Scientist: The target is a Eubacterium 5-formyltetrahydrofolate cyclo-ligase: MDLNILRKEIKQKRLSLDYQKFELYNLEINNTIINSKIYNSSKVVYCYCSVNNEVDMTLLMSDCLNKGKILALPKVIGNDMTFYTITDFNQLKKGYMKIPEPVTDNIAPKPDIVIVPGLAFTKEGKRIGYGAGFYDRYLKNIDTYKIGVGFNFQIVDELKQHENDINLDTIITNQIV

The starting antibody Fv, with its heavy (HC) and light (LC) chains each numbered sequentially, is: VH: EVQLVQSGAEVKKPGESLKISCKGSGYIFTSDSIHWVRQAPGQRLEWMGSINYFFKDIAYNQKFKDRFVFSLDTSVSTAYLQISSLKAEDTAVYYCARAIRYTFPYWGQGTTVTVSS VL: DIQMTQSPSSVSASVGDRVTITCSASQGDDDSLNWYQQKPGKAPKLLIYHTQQKRSGVPSRFSGSGSGTDFTLTISSLQPEDFATYYCQYVEDDSYTFGGGTKLEIK

This is the structural model for those sequences.
Amino acid sequence: MDLNILRKEIKQKRLSLDYQKFELYNLEINNTIINSKIYNSSKVVYCYCSVNNEVDMTLLMSDCLNKGKILALPKVIGNDMTFYTITDFNQLKKGYMKIPEPVTDNIAPKPDIVIVPGLAFTKEGKRIGYGAGFYDRYLKNIDTYKIGVGFNFQIVDELKQHENDINLDTIITNQIV
Amino acid sequence: EVQLVQSGAEVKKPGESLKISCKGSGYIFTSDSIHWVRQAPGQRLEWMGSINYFFKDIAYNQKFKDRFVFSLDTSVSTAYLQISSLKAEDTAVYYCARAIRYTFPYWGQGTTVTVSS
Amino acid sequence: DIQMTQSPSSVSASVGDRVTITCSASQGDDDSLNWYQQKPGKAPKLLIYHTQQKRSGVPSRFSGSGSGTDFTLTISSLQPEDFATYYCQYVEDDSYTFGGGTKLEIK
């Protein structure tokens, strides 16, 4: 598997995804998590702000705040990524790679679940990311339930991971094709 | 089905104000940005700017930083464009559009504004 | 600011003709250009996005291409319903710029 070819192929599939399907898939993925036992029993949820035509997780994030759960989002400082709590979306400003990041200084407590984006996944929970290794470094040292999110075309049969790549507990994709 | 329905045509005099509405349906209104586009008679489309409710971001094209105000009311799924101190050159059709992935796949029908003395 | 030059400003062609409309951006990359069709009295409709991606339901005779700063919309066999004005749109740094438009008249 050539990572550069895979990266290009996935990017093109995301760019060409039909508008109605894009919205339907985002809704399905968010609702699957919102209706799950693991999410509903969780008090502390780490999520992400989407870029590059990733799965849009704004419904899950809104549900977190509406239910009084602790929502935390990543902020990149130098080569490190840290999660900070927010209580209102006006506490976000664009930062690293134009991704909305917390402007609060409240470092998040230990997560009950972490929602993890990626380039590609296997059904077994293997993941490769965008090359900078932020999630892999951060998640290596925490014991939490890790949920990968992606579109179903991001599921591949096999991945060659680097030694430091993290594995996930479950992968949630759209089931509607 | 996604729909954006705009308020009706307006005839105004210079110096007056107006507020154009854009009501969304068929999608979760607060998950995207709403963009405003102006088209003067016989002229090109002009991007005026955008408002994103979720992140509270408002962006204005430099040309439209004065006298033009974007706002939202999520309780009625409606975006607004307010124009104050109207001038004759504000005569145009004003469109709202819903942006997805840096494209405008959905547009309102347009609101014709005529400013004449 | 990105300047968009769209040409021609108008074209008159017959049913069945091949029509080519071009846009040039003063700077930028090649994955941020969209094409819209606007019929008289109607809102614009998105035809082509991200340079060459065709929106669902757009007839096969429409195609987009381009690289760098030069982009083309092609209609391979003009039909009577293609009478419209066509606009390119370039996006950079969350700023949107429309071309001047091309009015297509069918004779």

Where does it sit?

Colleague: On a largely helical surface. HC CDR-H3 meets target Tyr19, Phe22 and Glu23, CDR-H2 reaches a patch around Thr58 and Phe89, and LC aspartates pair with target lysines. Every structure and binding effect here is inferred by computation, not observed.

Scientist: What does HC Y106F/LC D93N do?

Colleague: HC Tyr106 in CDR-H3 grazes target Tyr19, Gln20 and Glu23, while LC Asp93 in CDR-L3 forms a salt bridge with Lys98. The variant scores far below the starting design. No reliable pose emerges, so the lost hydroxyl and lost charge can't be judged separately.

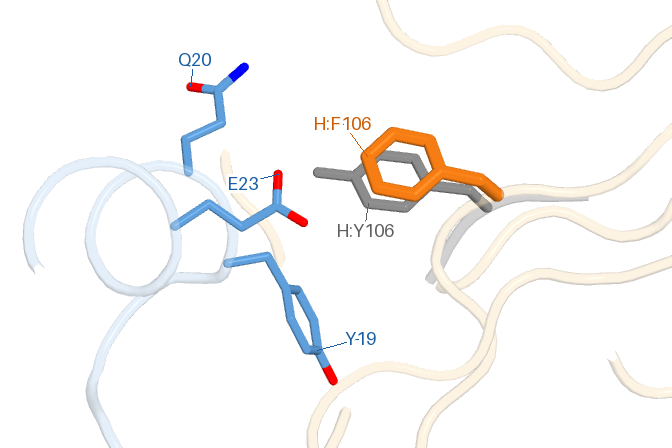
HC Y106F near target Tyr19, Gln20 and Glu23, with the old side chain gray, the new one orange and target residues blue. The close-ups each come from a single predicted structure, whose polar contacts are dashed; a bond that most other predictions lack is treated as absent in the text.

Scientist: And HC F54G?

Colleague: HC Phe54 in CDR-H2 rests against target Thr58, Met61 and Phe89. With glycine, the modelled interaction gets much weaker. Only glancing contact with Phe89 and Asn90 remains, so losing the ring probably leaves this patch uncovered.

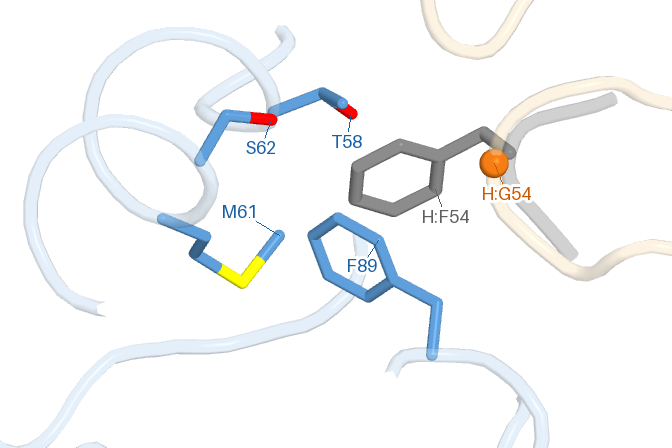
HC F54G with target Thr58, Met61, Ser62 and Phe89.

Scientist: What about HC P105V?

Colleague: HC Pro105 in CDR-H3 lies against target Tyr19. The calculation strongly disfavors valine. There is no dependable pose to explain why, though proline's restricted backbone may help shape the loop.

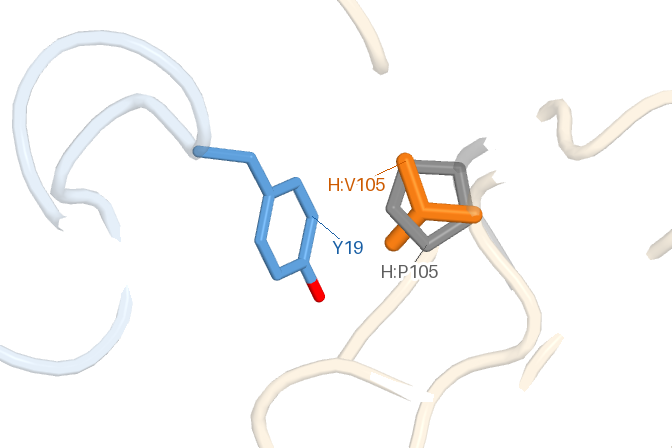
HC P105V beside target Tyr19.

Scientist: How does HC R101M fare?

Colleague: HC Arg101 in CDR-H3 hydrogen-bonds to the backbone of target Arg14 and Leu17, and contacts Leu17, Phe22 and Asn53. The variant scores above the starting design and becomes the incumbent. Methionine gives up those bonds, keeps the other contacts and adds Tyr19. HC Thr103 loses its bond to Tyr19, but LC Tyr49 and His50 gain bonds to the target backbone. A flexible, uncharged side chain probably suits these mostly nonpolar neighbors.

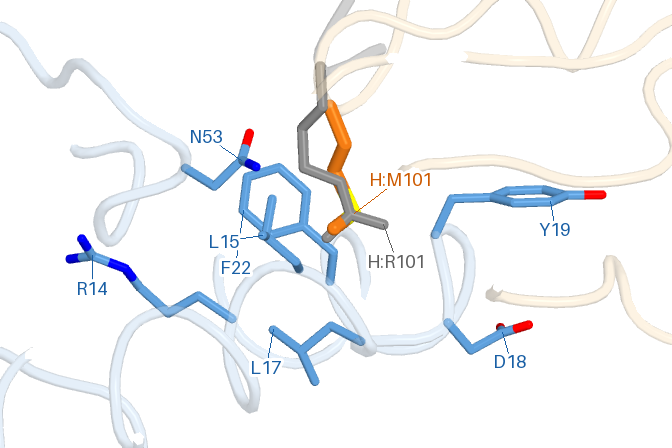
HC R101M among target Arg14, Leu17, Tyr19, Phe22 and Asn53.

Scientist: What happens with HC F54Y/LC D31R?

Colleague: HC Phe54 covers the Thr58 patch, and LC Asp31 in CDR-L1 forms a salt bridge with target Lys11. Together the edits score far below the incumbent. Tyrosine touches target Thr58 and Ser62, leaving Met61 and Phe89, while arginine hydrogen-bonds to Asn52. The shifted ring or the reversed charge could be responsible.

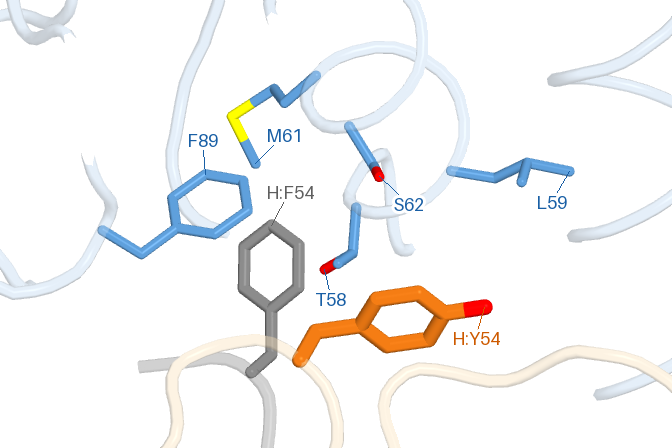
HC F54Y with target Thr58, Met61, Ser62 and Phe89.

Scientist: And HC F54L by itself?

Colleague: It replaces the ring touching target Thr58, Met61 and Phe89, and the modelled interaction gets far weaker. Leucine keeps Thr58 and Phe89 but misses Met61, suggesting that being hydrophobic isn't enough.

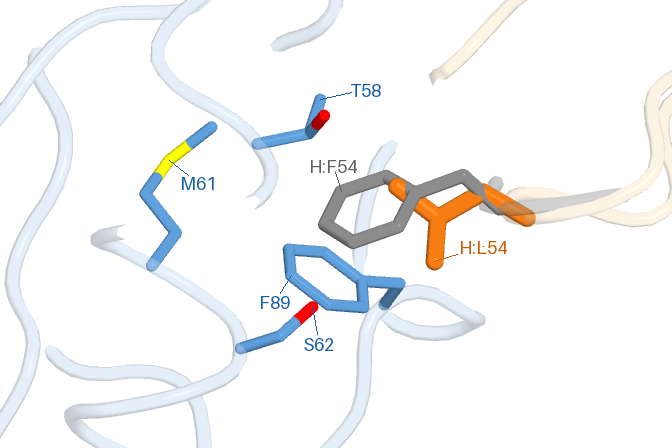
HC F54L with target Thr58, Met61, Ser62 and Phe89.

Scientist: What about HC F54H?

Colleague: That puts a different ring in place of the phenylalanine on the same three residues. It is heavily disfavored by the calculation. Histidine touches target Thr58 and Phe89 and hydrogen-bonds to Ser62, but that bond apparently can't compensate for a smaller, more polar ring.

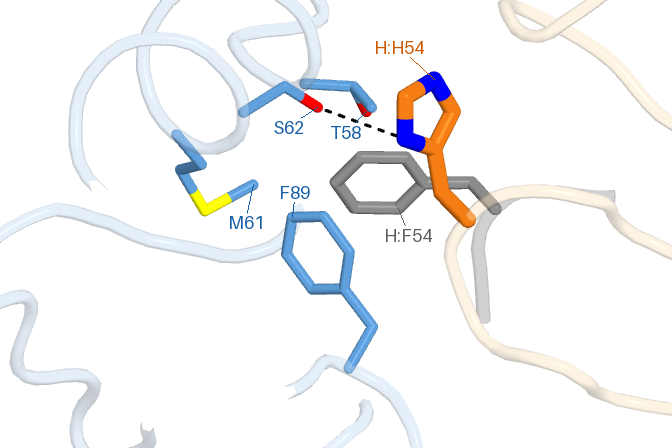
HC F54H with target Thr58, Met61, Ser62 and Phe89.

Scientist: What does LC D94Q do?

Colleague: LC Asp94 in CDR-L3 makes a salt bridge with target Lys94. The variant scores about level with the incumbent and isn't kept. Glutamine hydrogen-bonds to the same lysine, so a neutral polar partner seems sufficient.

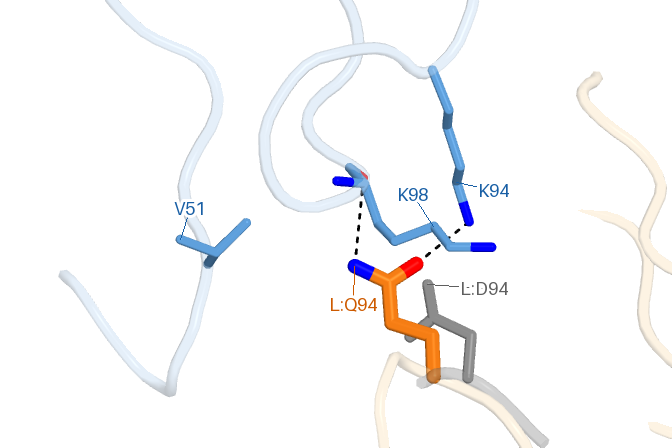
LC D94Q near target Val51, Lys94 and Lys98.

Scientist: And HC I100V/LC D31V?

Colleague: HC Ile100 in CDR-H3 contacts target Tyr19, Phe22 and Glu23, and LC Asp31 pairs with Lys11. The calculation favors this variant, making it the incumbent. HC Val100 keeps all three contacts. LC Val31 has no lasting partner, but LC Asp30 takes over the Lys11 salt bridge. HC Tyr106 also gains a hydrogen bond to Glu23, and HC Tyr102 a contact with Asn52. The loops may settle better, though neither edit can be credited alone.

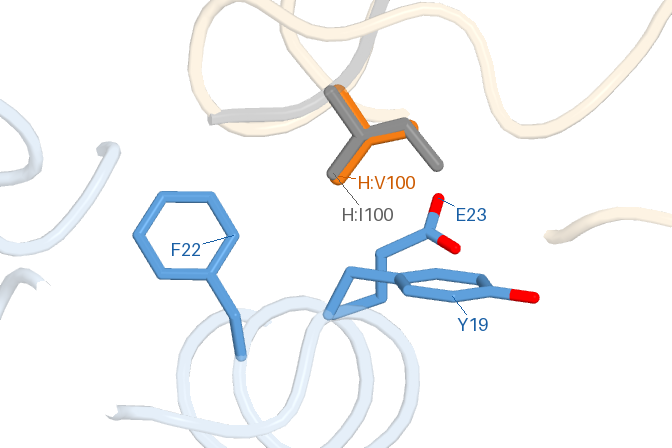
HC I100V against target Tyr19, Phe22 and Glu23.

Scientist: What does HC M101R do in this background?

Colleague: HC Met101 sits among target Leu17, Tyr19, Phe22 and Asn53. Restoring arginine makes the modelled interaction much weaker. The backbone bonds to Arg14 and Leu17 return, but HC Tyr102 loses Asn52, HC Val100 loses Glu23, and HC Asp32 lies near the like-charged Glu23. Those bonds probably don't repay the cost of accommodating a bulky charged group.

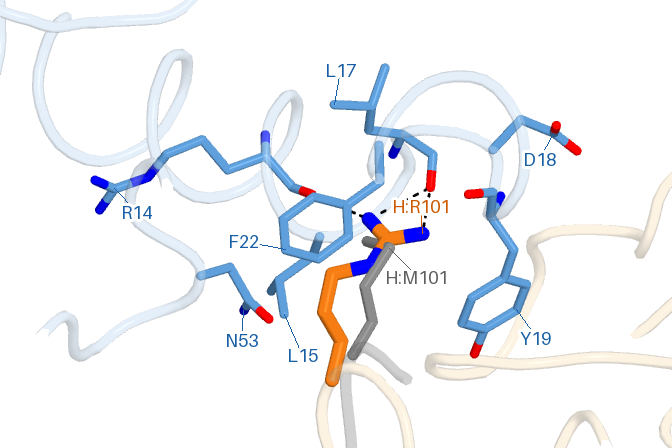
HC M101R among target Arg14, Leu17, Tyr19, Phe22 and Asn53.

Scientist: How about HC T30M?

Colleague: HC Thr30 in CDR-H1 only brushes target Asp56 and Thr58. The modelled interaction is essentially unchanged, so the incumbent stays. Methionine reaches Asn26, Asp56 and Leu59, but HC Ser31 loses contact with Thr58, which may cancel any gain.

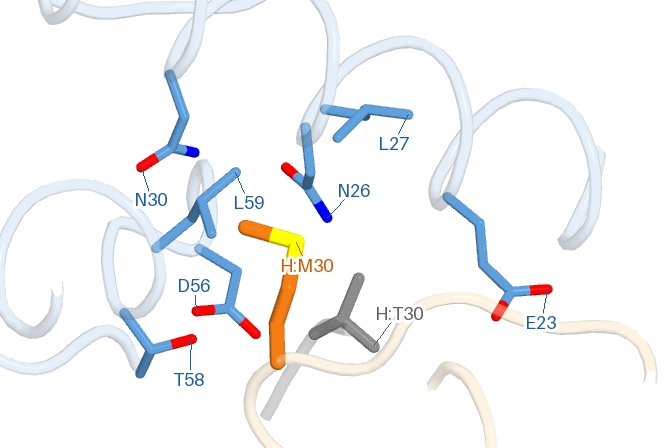
HC T30M near target Asn26, Asp56, Thr58 and Leu59.

Scientist: And HC M101R/LC Q53N?

Colleague: HC Met101 occupies the Leu17 and Phe22 site, while LC Gln53 in CDR-L2 touches target Ser16 and hydrogen-bonds to its backbone. The pair scores far below the incumbent. Arginine regains its backbone bonds, the shorter asparagine touches Ser16 without bonding, and HC Ser31 loses Thr58. Arginine alone already costs heavily, so asparagine's effect is unclear.

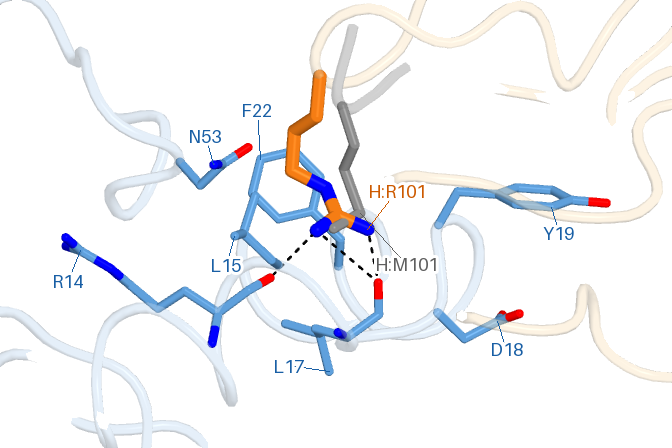
HC M101R, paired here with LC Q53N, among target Arg14, Leu17, Phe22 and Asn53.

Scientist: What about HC F54L on the present incumbent?

Colleague: Here HC Phe54 contacts target Thr58, Ser62 and Phe89. Leucine is disfavored by the calculation, though less severely than before. It keeps Thr58 and Phe89 but misses Ser62, and HC Ser31 loses Thr58. Met61 isn't a partner for either side chain this time, so the ring's overall coverage likely matters more than that one contact.

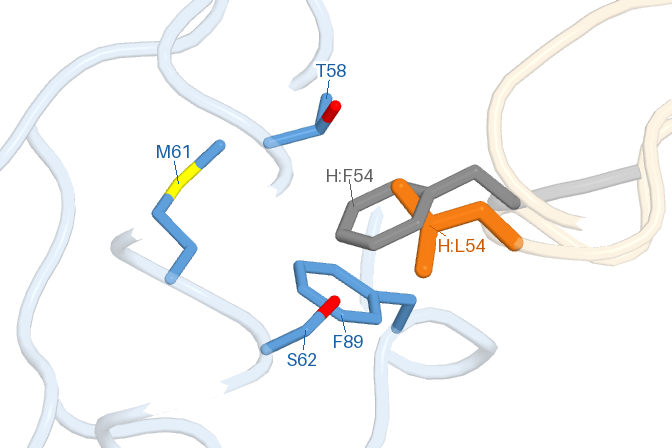
HC F54L with target Thr58, Met61, Ser62 and Phe89.

Scientist: What does LC R55A do?

Colleague: LC Arg55 in CDR-L2 leans on target Tyr19 and hydrogen-bonds to it. With alanine the modelled interaction gets stronger, and this becomes the incumbent. Alanine hardly reaches Tyr19. HC Phe29 gains contact with Asp56, while several other HC contacts go. The contacts don't explain the gain, though removing a bulky charge may ease crowding around Tyr19.

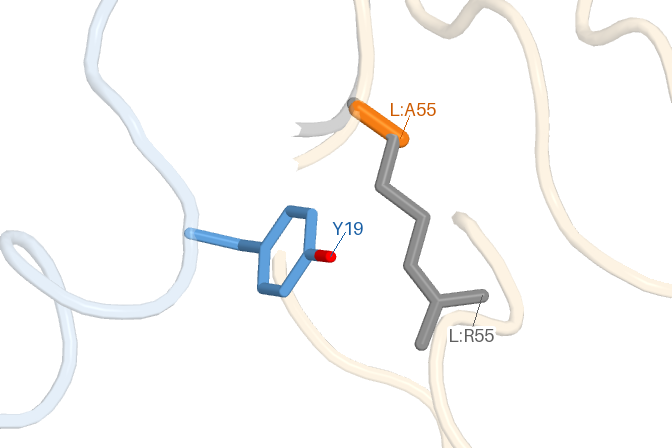
LC R55A beside target Tyr19.

Scientist: And HC R98N?

Colleague: HC Arg98 in CDR-H3 forms a salt bridge with target Glu23. The variant scores far below the incumbent. Asparagine finds no stable partner, and HC Phe29, Ser31 and Phe54 each lose a contact. The charge pair probably helps position the heavy chain and may offset the nearby HC Asp32.

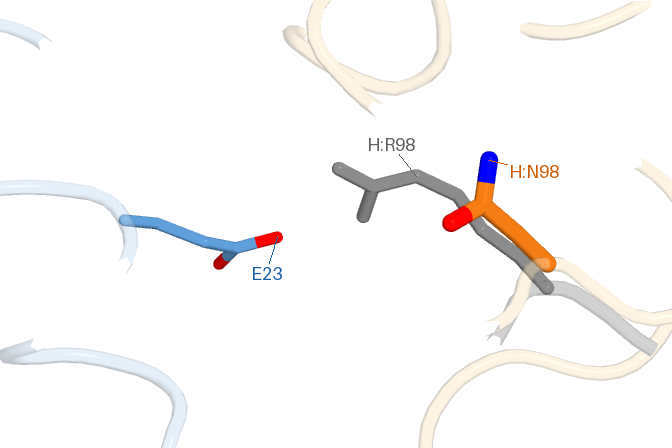
HC R98N near target Glu23.

Scientist: Which design comes out best overall?

Colleague: The one carrying HC I100V/R101M and LC D31V/R55A. It scores far above the start, with a confidently predicted interface: VH: EVQLVQSGAEVKKPGESLKISCKGSGYIFTSDSIHWVRQAPGQRLEWMGSINYFFKDIAYNQKFKDRFVFSLDTSVSTAYLQISSLKAEDTAVYYCARAVMYTFPYWGQGTTVTVSS VL: DIQMTQSPSSVSASVGDRVTITCSASQGDDVSLNWYQQKPGKAPKLLIYHTQQKASGVPSRFSGSGSGTDFTLTISSLQPEDFATYYCQYVEDDSYTFGGGTKLEIK

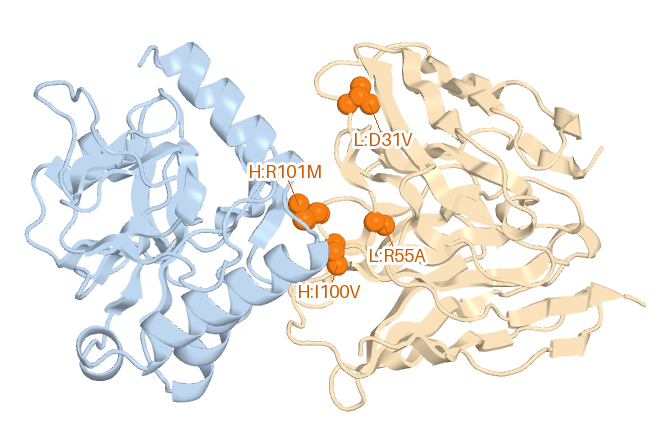
The final complex, with the target pale blue, the binder pale orange and side chains that differ from the start as orange spheres.

Scientist: So what does this target want from a binder?

Colleague: The predictions favor phenylalanine at HC 54 over the target's Thr58 and Phe89 patch, and arginine at HC 98 opposite Glu23. Around target Tyr19 and Phe22, they favor uncharged side chains: methionine at HC 101, proline at HC 105 and a small alanine at LC 55. Valines at HC 100 and LC 31 are supported only as a pair, with LC Asp30 meeting target Lys11. LC 94 tolerates glutamine, and HC 30 methionine.

The predictions argue against shrinking HC Phe54 or making it polar, replacing HC Arg98 with asparagine or HC Pro105 with valine, and removing the HC Tyr106 hydroxyl together with the LC Asp93 charge. They also disfavor arginine at HC 101 and LC 55, despite the hydrogen bonds it makes there.